# Reading the interface of a minibinder against a DUF2336 protein

The target is a bacterial DUF2336 domain-containing protein, or possibly one domain of it, and the binder is a 63-residue miniprotein.

Target sequence: MQNDNSDITRSLFQNIQAMNVSEKLDLARKAGKEARSILMRDTNRLVQLAVIASPKITESEVLMIAGNRQINDEVLRHISTNREWMKNYQIKLALVNNPKTPLSIALKQVPYLKQRDLSLLAKSKAVPRPITILANQRMKEIRK

Starting binder sequence: MTEEQKKAVKKYREVSRQMKKFIRENKRRFKRGEITEDQLKDAILGGRLVIEVFKGRVERAFA

The site on the target is mostly helical. Leu103, Leu107, Pro130, Ile133 and Leu134 form a nonpolar surface together with the loop residues Pro102 and Pro128. Polar and charged groups accompany them, including Asp73, Arg77, Ser104, Lys108, Arg129, Gln137 and Lys140. The binder meets this surface with helices 1 and 2.

Every structure here is a computed model, and every gain, loss or tie is an estimate from computation, with nothing measured. Each mutant is built on, and compared with, the best design so far, called the incumbent.

## 1. Asp42Ala and Leu45Val

Making Asp42Ala and Leu45Val together in helix 2 is predicted to be severely damaging. In the starting binder, Asp42 forms a salt bridge with the target's Arg77, lies against Pro102 and Leu103, and hydrogen-bonds to Ser104 and the backbone of Leu103 and Ser104. The binder's Leu45 also touches Ser104. The mutant cannot be placed reliably on the target. Losing the carboxylate is a plausible cause, but the two mutations cannot be separated.

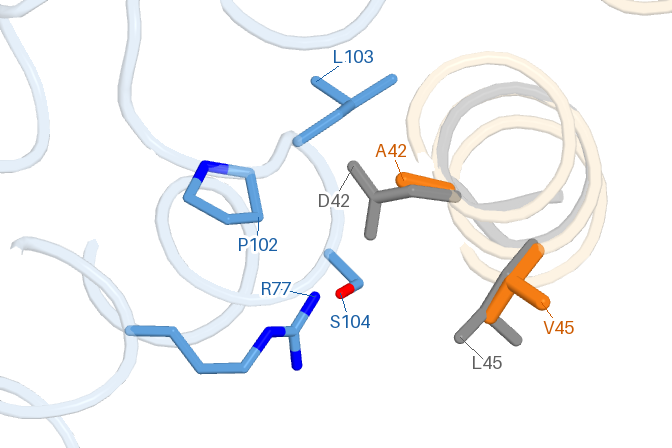
Asp42Ala and Leu45Val, overlaid on the earlier pose near Arg77, Pro102, Leu103 and Ser104, with old side chains gray, new ones orange and target residues blue. Each close-up shows one of several predicted models, with close polar atoms joined by dashes; the text counts only contacts that most of the models share.

## 2. Arg57Pro

Arg57Pro, late in helix 2, gives a better predicted binder. The arginine rests against the target's Gln137 and pairs with Glu141, whereas the proline makes no lasting contact. These contacts do not explain the gain, although proline could alter how the helix ends. This mutant becomes the incumbent. In its model, the binder's Gln18 hydrogen-bonds to the target's Arg129 and the binder's Gln39 to Asp73, while Asp42 lacks its bridge to Arg77.

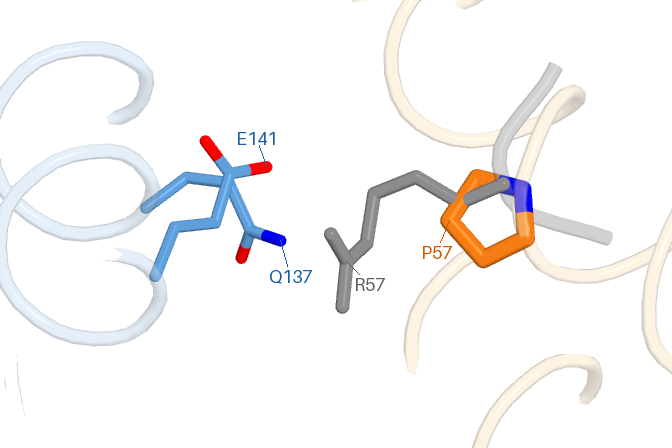
Arg57Pro with the target's Gln137 and Glu141.

## 3. Phe22Leu and Asp42Glu

Phe22Leu in helix 1, combined with Asp42Glu in helix 2, is predicted to diminish binding sharply. The Phe22 ring spans the target's Leu103, Pro128 and Pro130, but leucine reaches only Pro130. Glu42 keeps the hydrogen bonds and bridges to Arg77, yet no longer nestles against Leu103. The binder's Gln18 also loses Ile133, and Gln39 loses Asp73. A smaller hydrophobe and a longer acid may together shift how the binder sits.

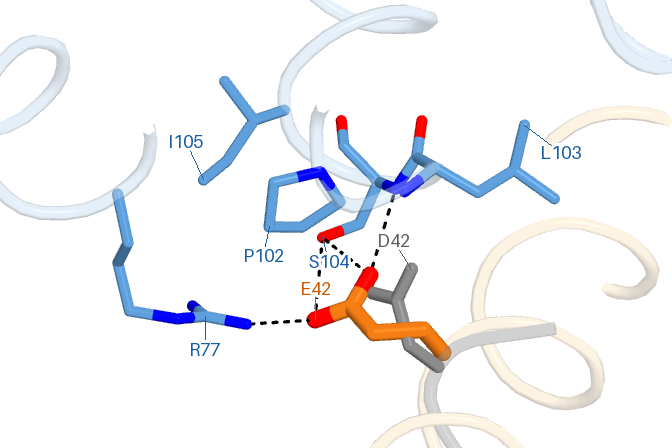
Asp42Glu among the target's Arg77, Pro102, Leu103, Ser104 and Ile105.

## 4. Lys6Arg

Lys6Arg, early in helix 1, is predicted to be neutral. Neither side chain engages the target consistently, and the positive charge is conserved, so the interface has little reason to respond. The incumbent keeps Lys6.

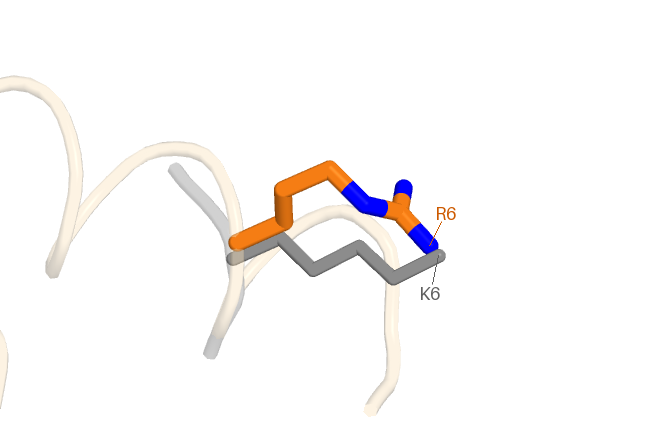
Lys6Arg, with no target residue close enough to draw.

## 5. Phe22Ala and Asp42Glu

With Phe22Ala and Asp42Glu, the design is a far poorer predicted binder. No dependable bound arrangement emerges. Alanine is presumably too small to cover the target's Leu103, Pro128 and Pro130, while glutamate changes the reach of the acid beside Ser104. Mutant 3 shares Glu42, which makes it a suspect, but both mutants also lose the Phe22 ring.

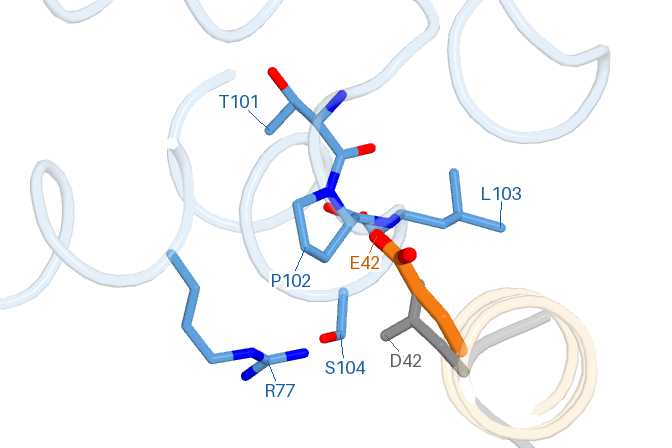
Asp42Glu, overlaid on the earlier pose beside the target's Arg77, Thr101, Pro102, Leu103 and Ser104.

## 6. Phe22Leu and Gly47Leu

Pairing Phe22Leu with Gly47Leu in helix 2 is predicted to be tolerated, with no clear gain. Leu22 again touches only the target's Pro130. However, where Gly47 merely grazes Leu103, Leu47 lies against both Leu103 and Pro130. Elsewhere, the binder's Asp42 gains Arg77 and loses its side-on contact with Leu103, Gln18 loses Ile133, and Val50 loses Pro130. One reading is that helix 2 supplies the nonpolar bulk that helix 1 gives up. Neither mutation is kept.

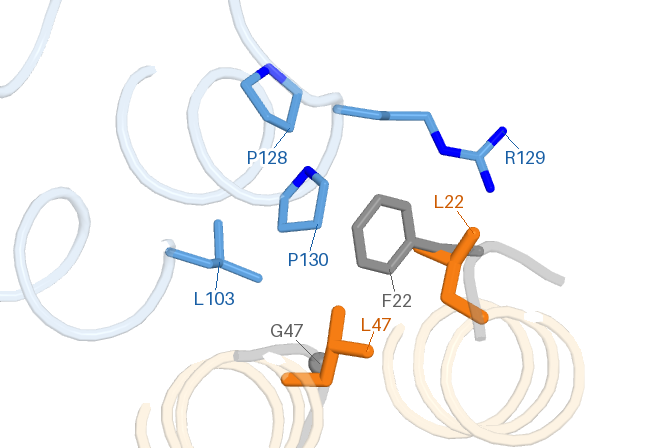
Phe22Leu and Gly47Leu beside the target's Leu103, Pro128, Arg129 and Pro130.

## 7. Lys21Ala

Predicted binding is essentially unchanged by Lys21Ala in helix 1. Although it neighbors the binder's Phe22, position 21 makes no sustained target contact as either residue. Adjacent positions in a helix point in different directions and can have very different roles. Lys21 stays.

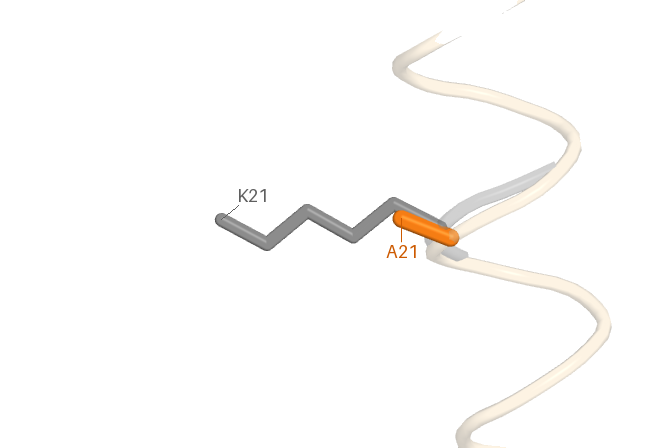
Lys21Ala, with no target residue within drawing range.

## 8. Lys11Ser

Lys11Ser in helix 1 yields about an equal predicted binder. The binder's Lys11 sits near the target's Lys140, and serine removes this pairing of like charges without adding a contact. The repulsion is probably small, as flexible lysines can turn apart in water. The incumbent stands.

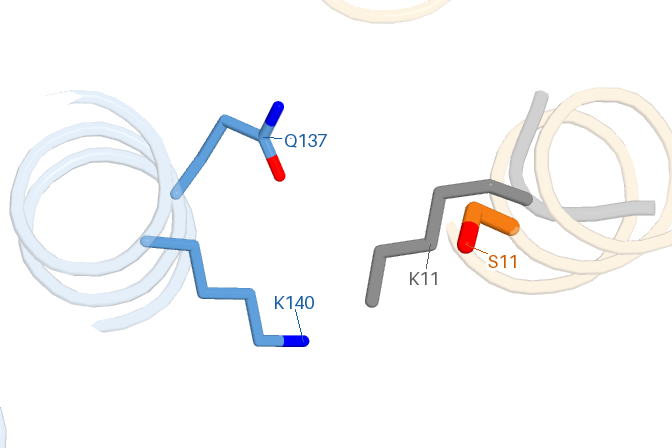
Lys11Ser near the target's Gln137 and Lys140.

## 9. Val50Phe

Val50Phe in helix 2 is predicted to be highly damaging. Valine fits against the target's Leu107 and Pro130, within the nonpolar surface, and with phenylalanine the model finds no trustworthy placement for the binder. Both residues are hydrophobic, so the likely problem is shape: a ring may not fit the space that valine fills.

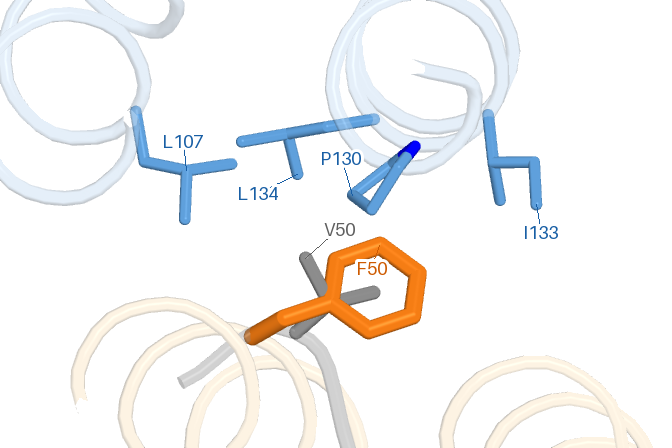
Val50Phe with the target's Leu107, Pro130, Ile133 and Leu134.

## 10. Met19Trp

Introducing Met19Trp in helix 1 makes a much poorer predicted binder. The slender, flexible methionine lies against the target's Pro130. With tryptophan, the binder's position becomes uncertain, so new contacts cannot be assigned. As at position 50, the surroundings of Pro130 seem to leave little room for a rigid aromatic replacement.

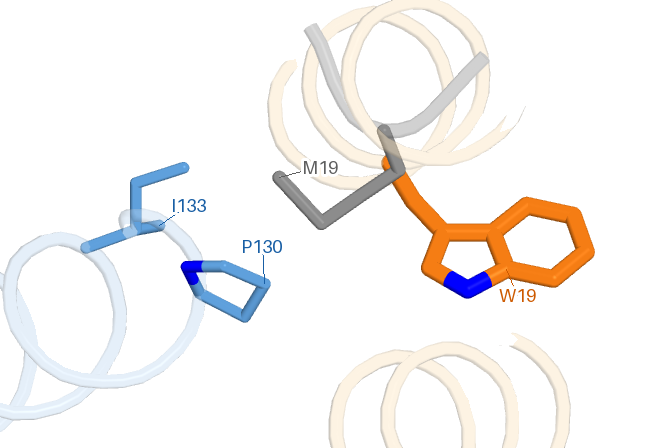
Met19Trp beside the target's Pro130 and Ile133.

## 11. Phe22Leu and Phe54His

Phe22Leu together with Phe54His in helix 2 is predicted to diminish binding greatly. Leu22 gives up the target's Leu103 and Pro128. Phe54 covers Ile133 and Gln137, but the smaller, more polar histidine retains only Gln137. The binder's Gln18 loses Ile133 too, and Leu49 loses Ser104, although Asp42 gains the Arg77 bridge. Thinning the nonpolar contact in two separate places may be what costs so much.

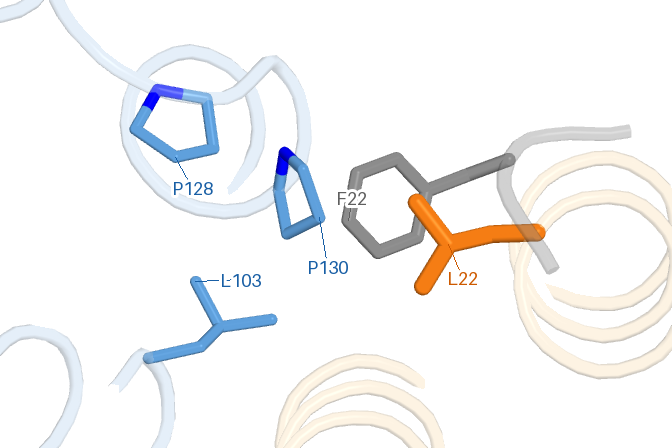
Phe22Leu with the target's Leu103, Pro128 and Pro130.

## 12. Leu45Asp and Phe54Leu

The helix 2 pair Leu45Asp and Phe54Leu is a poorer predicted binder. Asp45 fails to keep the leucine's contact with the target's Ser104, and the binder's Leu49 loses Ser104 as well. Leu54, like histidine before it, touches Gln137 but misses Ile133. Reaching Ile133 may take the length of phenylalanine, though either mutation could account for the decline.

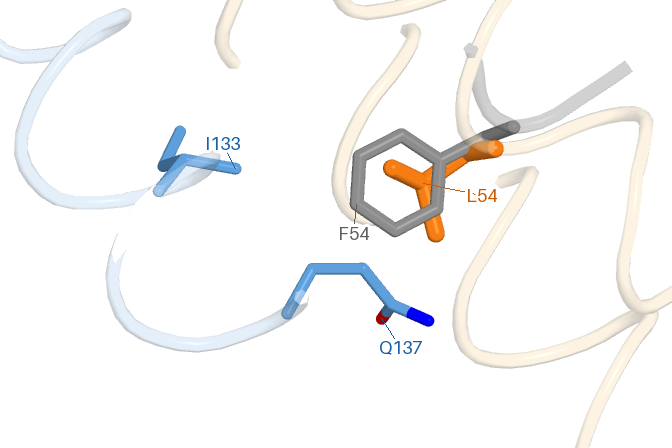
Phe54Leu beside the target's Ile133 and Gln137.

## 13. Gln18Trp

Gln18Trp in helix 1 is predicted to be damaging. Glutamine hydrogen-bonds to the target's Arg129 and leans on Ile133. Tryptophan touches both but forms no such bond. Meanwhile the binder's Phe22 loses Pro128, and Asp42 gains the Arg77 bridge. An amide that can accept a hydrogen bond from arginine appears to suit this spot better than a bulky ring.

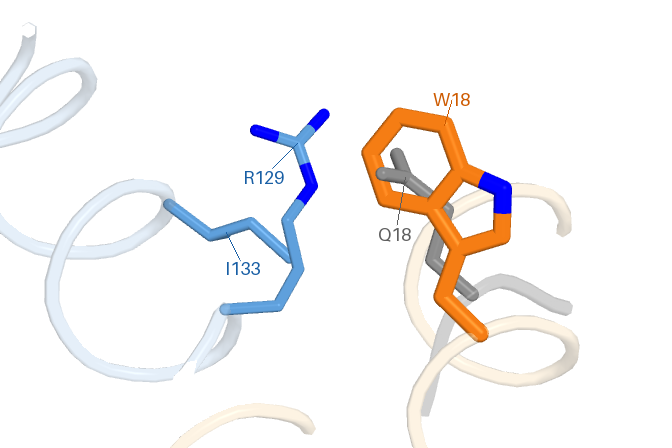
Gln18Trp with the target's Arg129 and Ile133.

## 14. Lys20Asn and Leu49Met

Lys20Asn in helix 1, with Leu49Met in helix 2, is predicted to boost binding. Position 20 has no regular target contact before or after. Met49 preserves the leucine's contacts with the target's Ser104 and Leu107 and extends to Lys108, while the binder's Asp42 regains its bridge to Arg77. The longer, unbranched methionine is the likelier source of the gain, but it is not tested alone. Both mutations join Arg57Pro in the new incumbent.

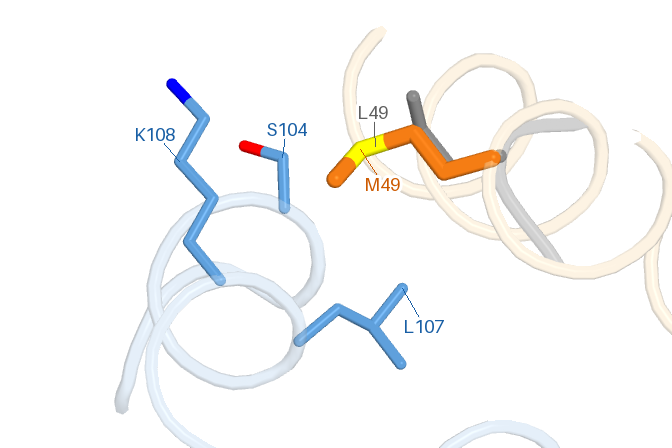
Leu49Met against the target's Ser104, Leu107 and Lys108.

## 15. Gly47Ala and Glu52Asp

Gly47Ala and Glu52Asp, both in helix 2, are predicted to be tolerated without benefit. Like glycine, Ala47 only skims the target's Leu103, and neither acid at position 52 holds a target contact. The binder's Asp42 loses its side-on contact with Leu103. A methyl group seems too short to reach the surface that Leu47 covers in mutant 6. Neither mutation is carried forward.

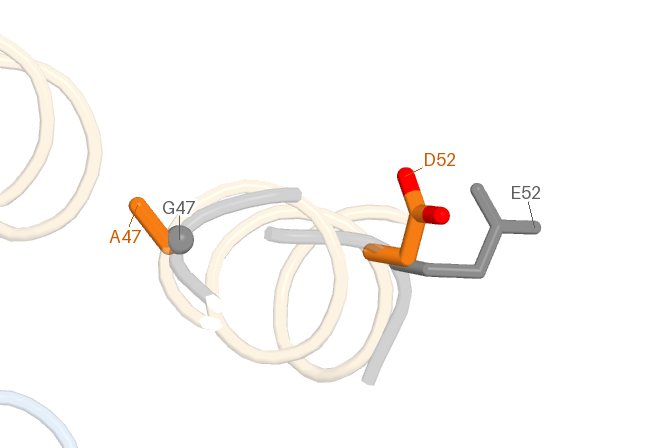
Gly47Ala and Glu52Asp, with no target residue near enough to show.

## 16. Gln39Phe and Leu45Phe

Placing Gln39Phe and Leu45Phe in helix 2 is predicted to diminish binding. Gln39 hydrogen-bonds to the target's Asp73, which phenylalanine cannot do, and the ring finds no other partner. Phe45 touches Ser104 just as leucine does, so its bulk adds no new contact. The lost hydrogen bond is a reasonable explanation, though a poor fit at position 45 remains possible.

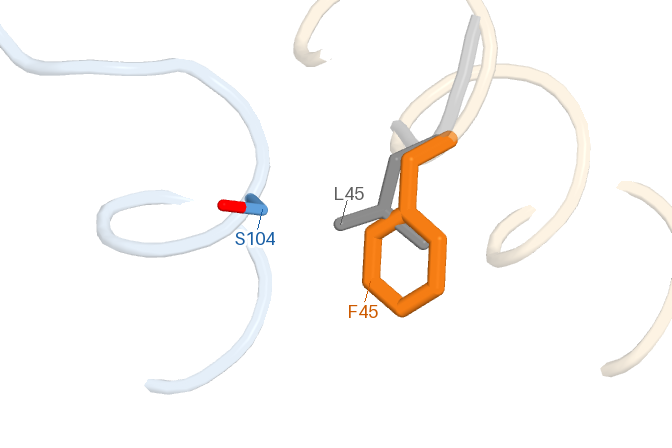
Leu45Phe beside the target's Ser104.

## 17. Phe22Ser

On its own, Phe22Ser in helix 1 gives a poorer predicted binder. The small, polar serine loses the ring's contacts with the target's Leu103, Pro128 and Pro130, and the binder's Gln18 slips off Ile133. This single mutation supports the idea that the patch needs nonpolar cover. The drop is milder than in mutants 3 and 5, hinting that Glu42 adds to their losses, although they start from a different incumbent.

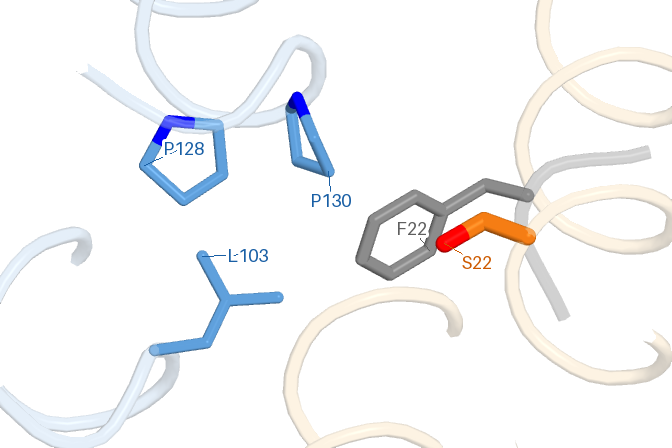
Phe22Ser with the target's Leu103, Pro128 and Pro130.

## 18. Asn26Gln

Asn26Gln, late in helix 1, makes no appreciable difference to predicted binding. Neither amide stays in contact with the target. As in mutant 15, the binder's Asp42 loses its side-on contact with Leu103, suggesting that this contact matters little by itself. Asn26 is retained.

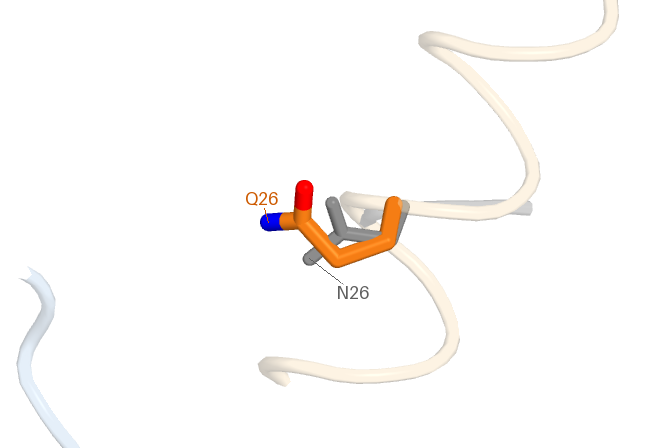
Asn26Gln, with no target residue close enough to appear.

## The resulting design

The best design overall is mutant 14, which carries Lys20Asn, Leu49Met and Arg57Pro. It is a better predicted binder than the starting design, and its interface is modelled with confidence.

Final binder sequence: MTEEQKKAVKKYREVSRQMNKFIRENKRRFKRGEITEDQLKDAILGGRMVIEVFKGPVERAFA

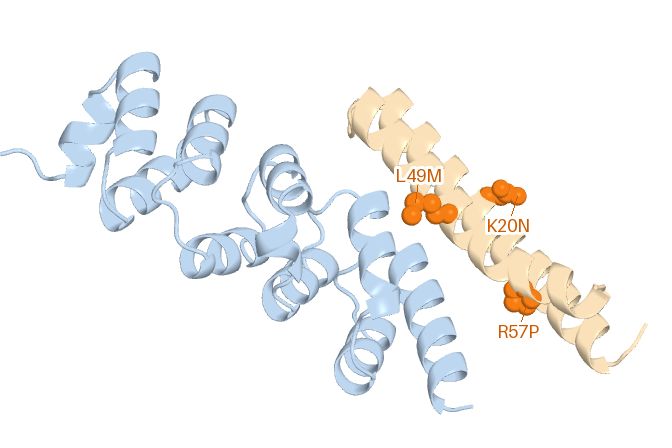
The whole final complex, with the target pale blue, the binder pale orange and side chains that differ from the start as orange spheres.

## What this target wants from a binder

The predictions favor close-fitting nonpolar cover of the target's leucines, prolines and Ile133. On the binder, that means Phe22 across Leu103, Pro128 and Pro130, flexible Met19 and compact Val50 beside Pro130, and Phe54 reaching Ile133 and Gln137. Leu45 meets Ser104, and Met49 extends along Ser104, Leu107 and Lys108. Val15 and Val53 complete the surface but are never varied.

They also favor well-placed polar groups on the binder: Asp42 at Ser104 and the adjoining backbone, Gln18 at Arg129 and probably Gln39 at Asp73. The evidence for positions 39, 42, 45, 49 and 54 comes only from paired mutations. Salt bridges alone are a poor guide, since the bridge to Arg77 appears in better, equal and poorer predicted binders, and Pro57 is favored despite giving up the one to Glu141.

The models argue against tryptophan at binder positions 18 and 19, phenylalanine at 50, and shrinking Phe22 without adding nonpolar bulk nearby. They also suggest caution in shortening or lengthening Asp42 or replacing Phe54. Positions 6, 11, 21, 26 and 52 accept the substitutions tried, with no predicted gain.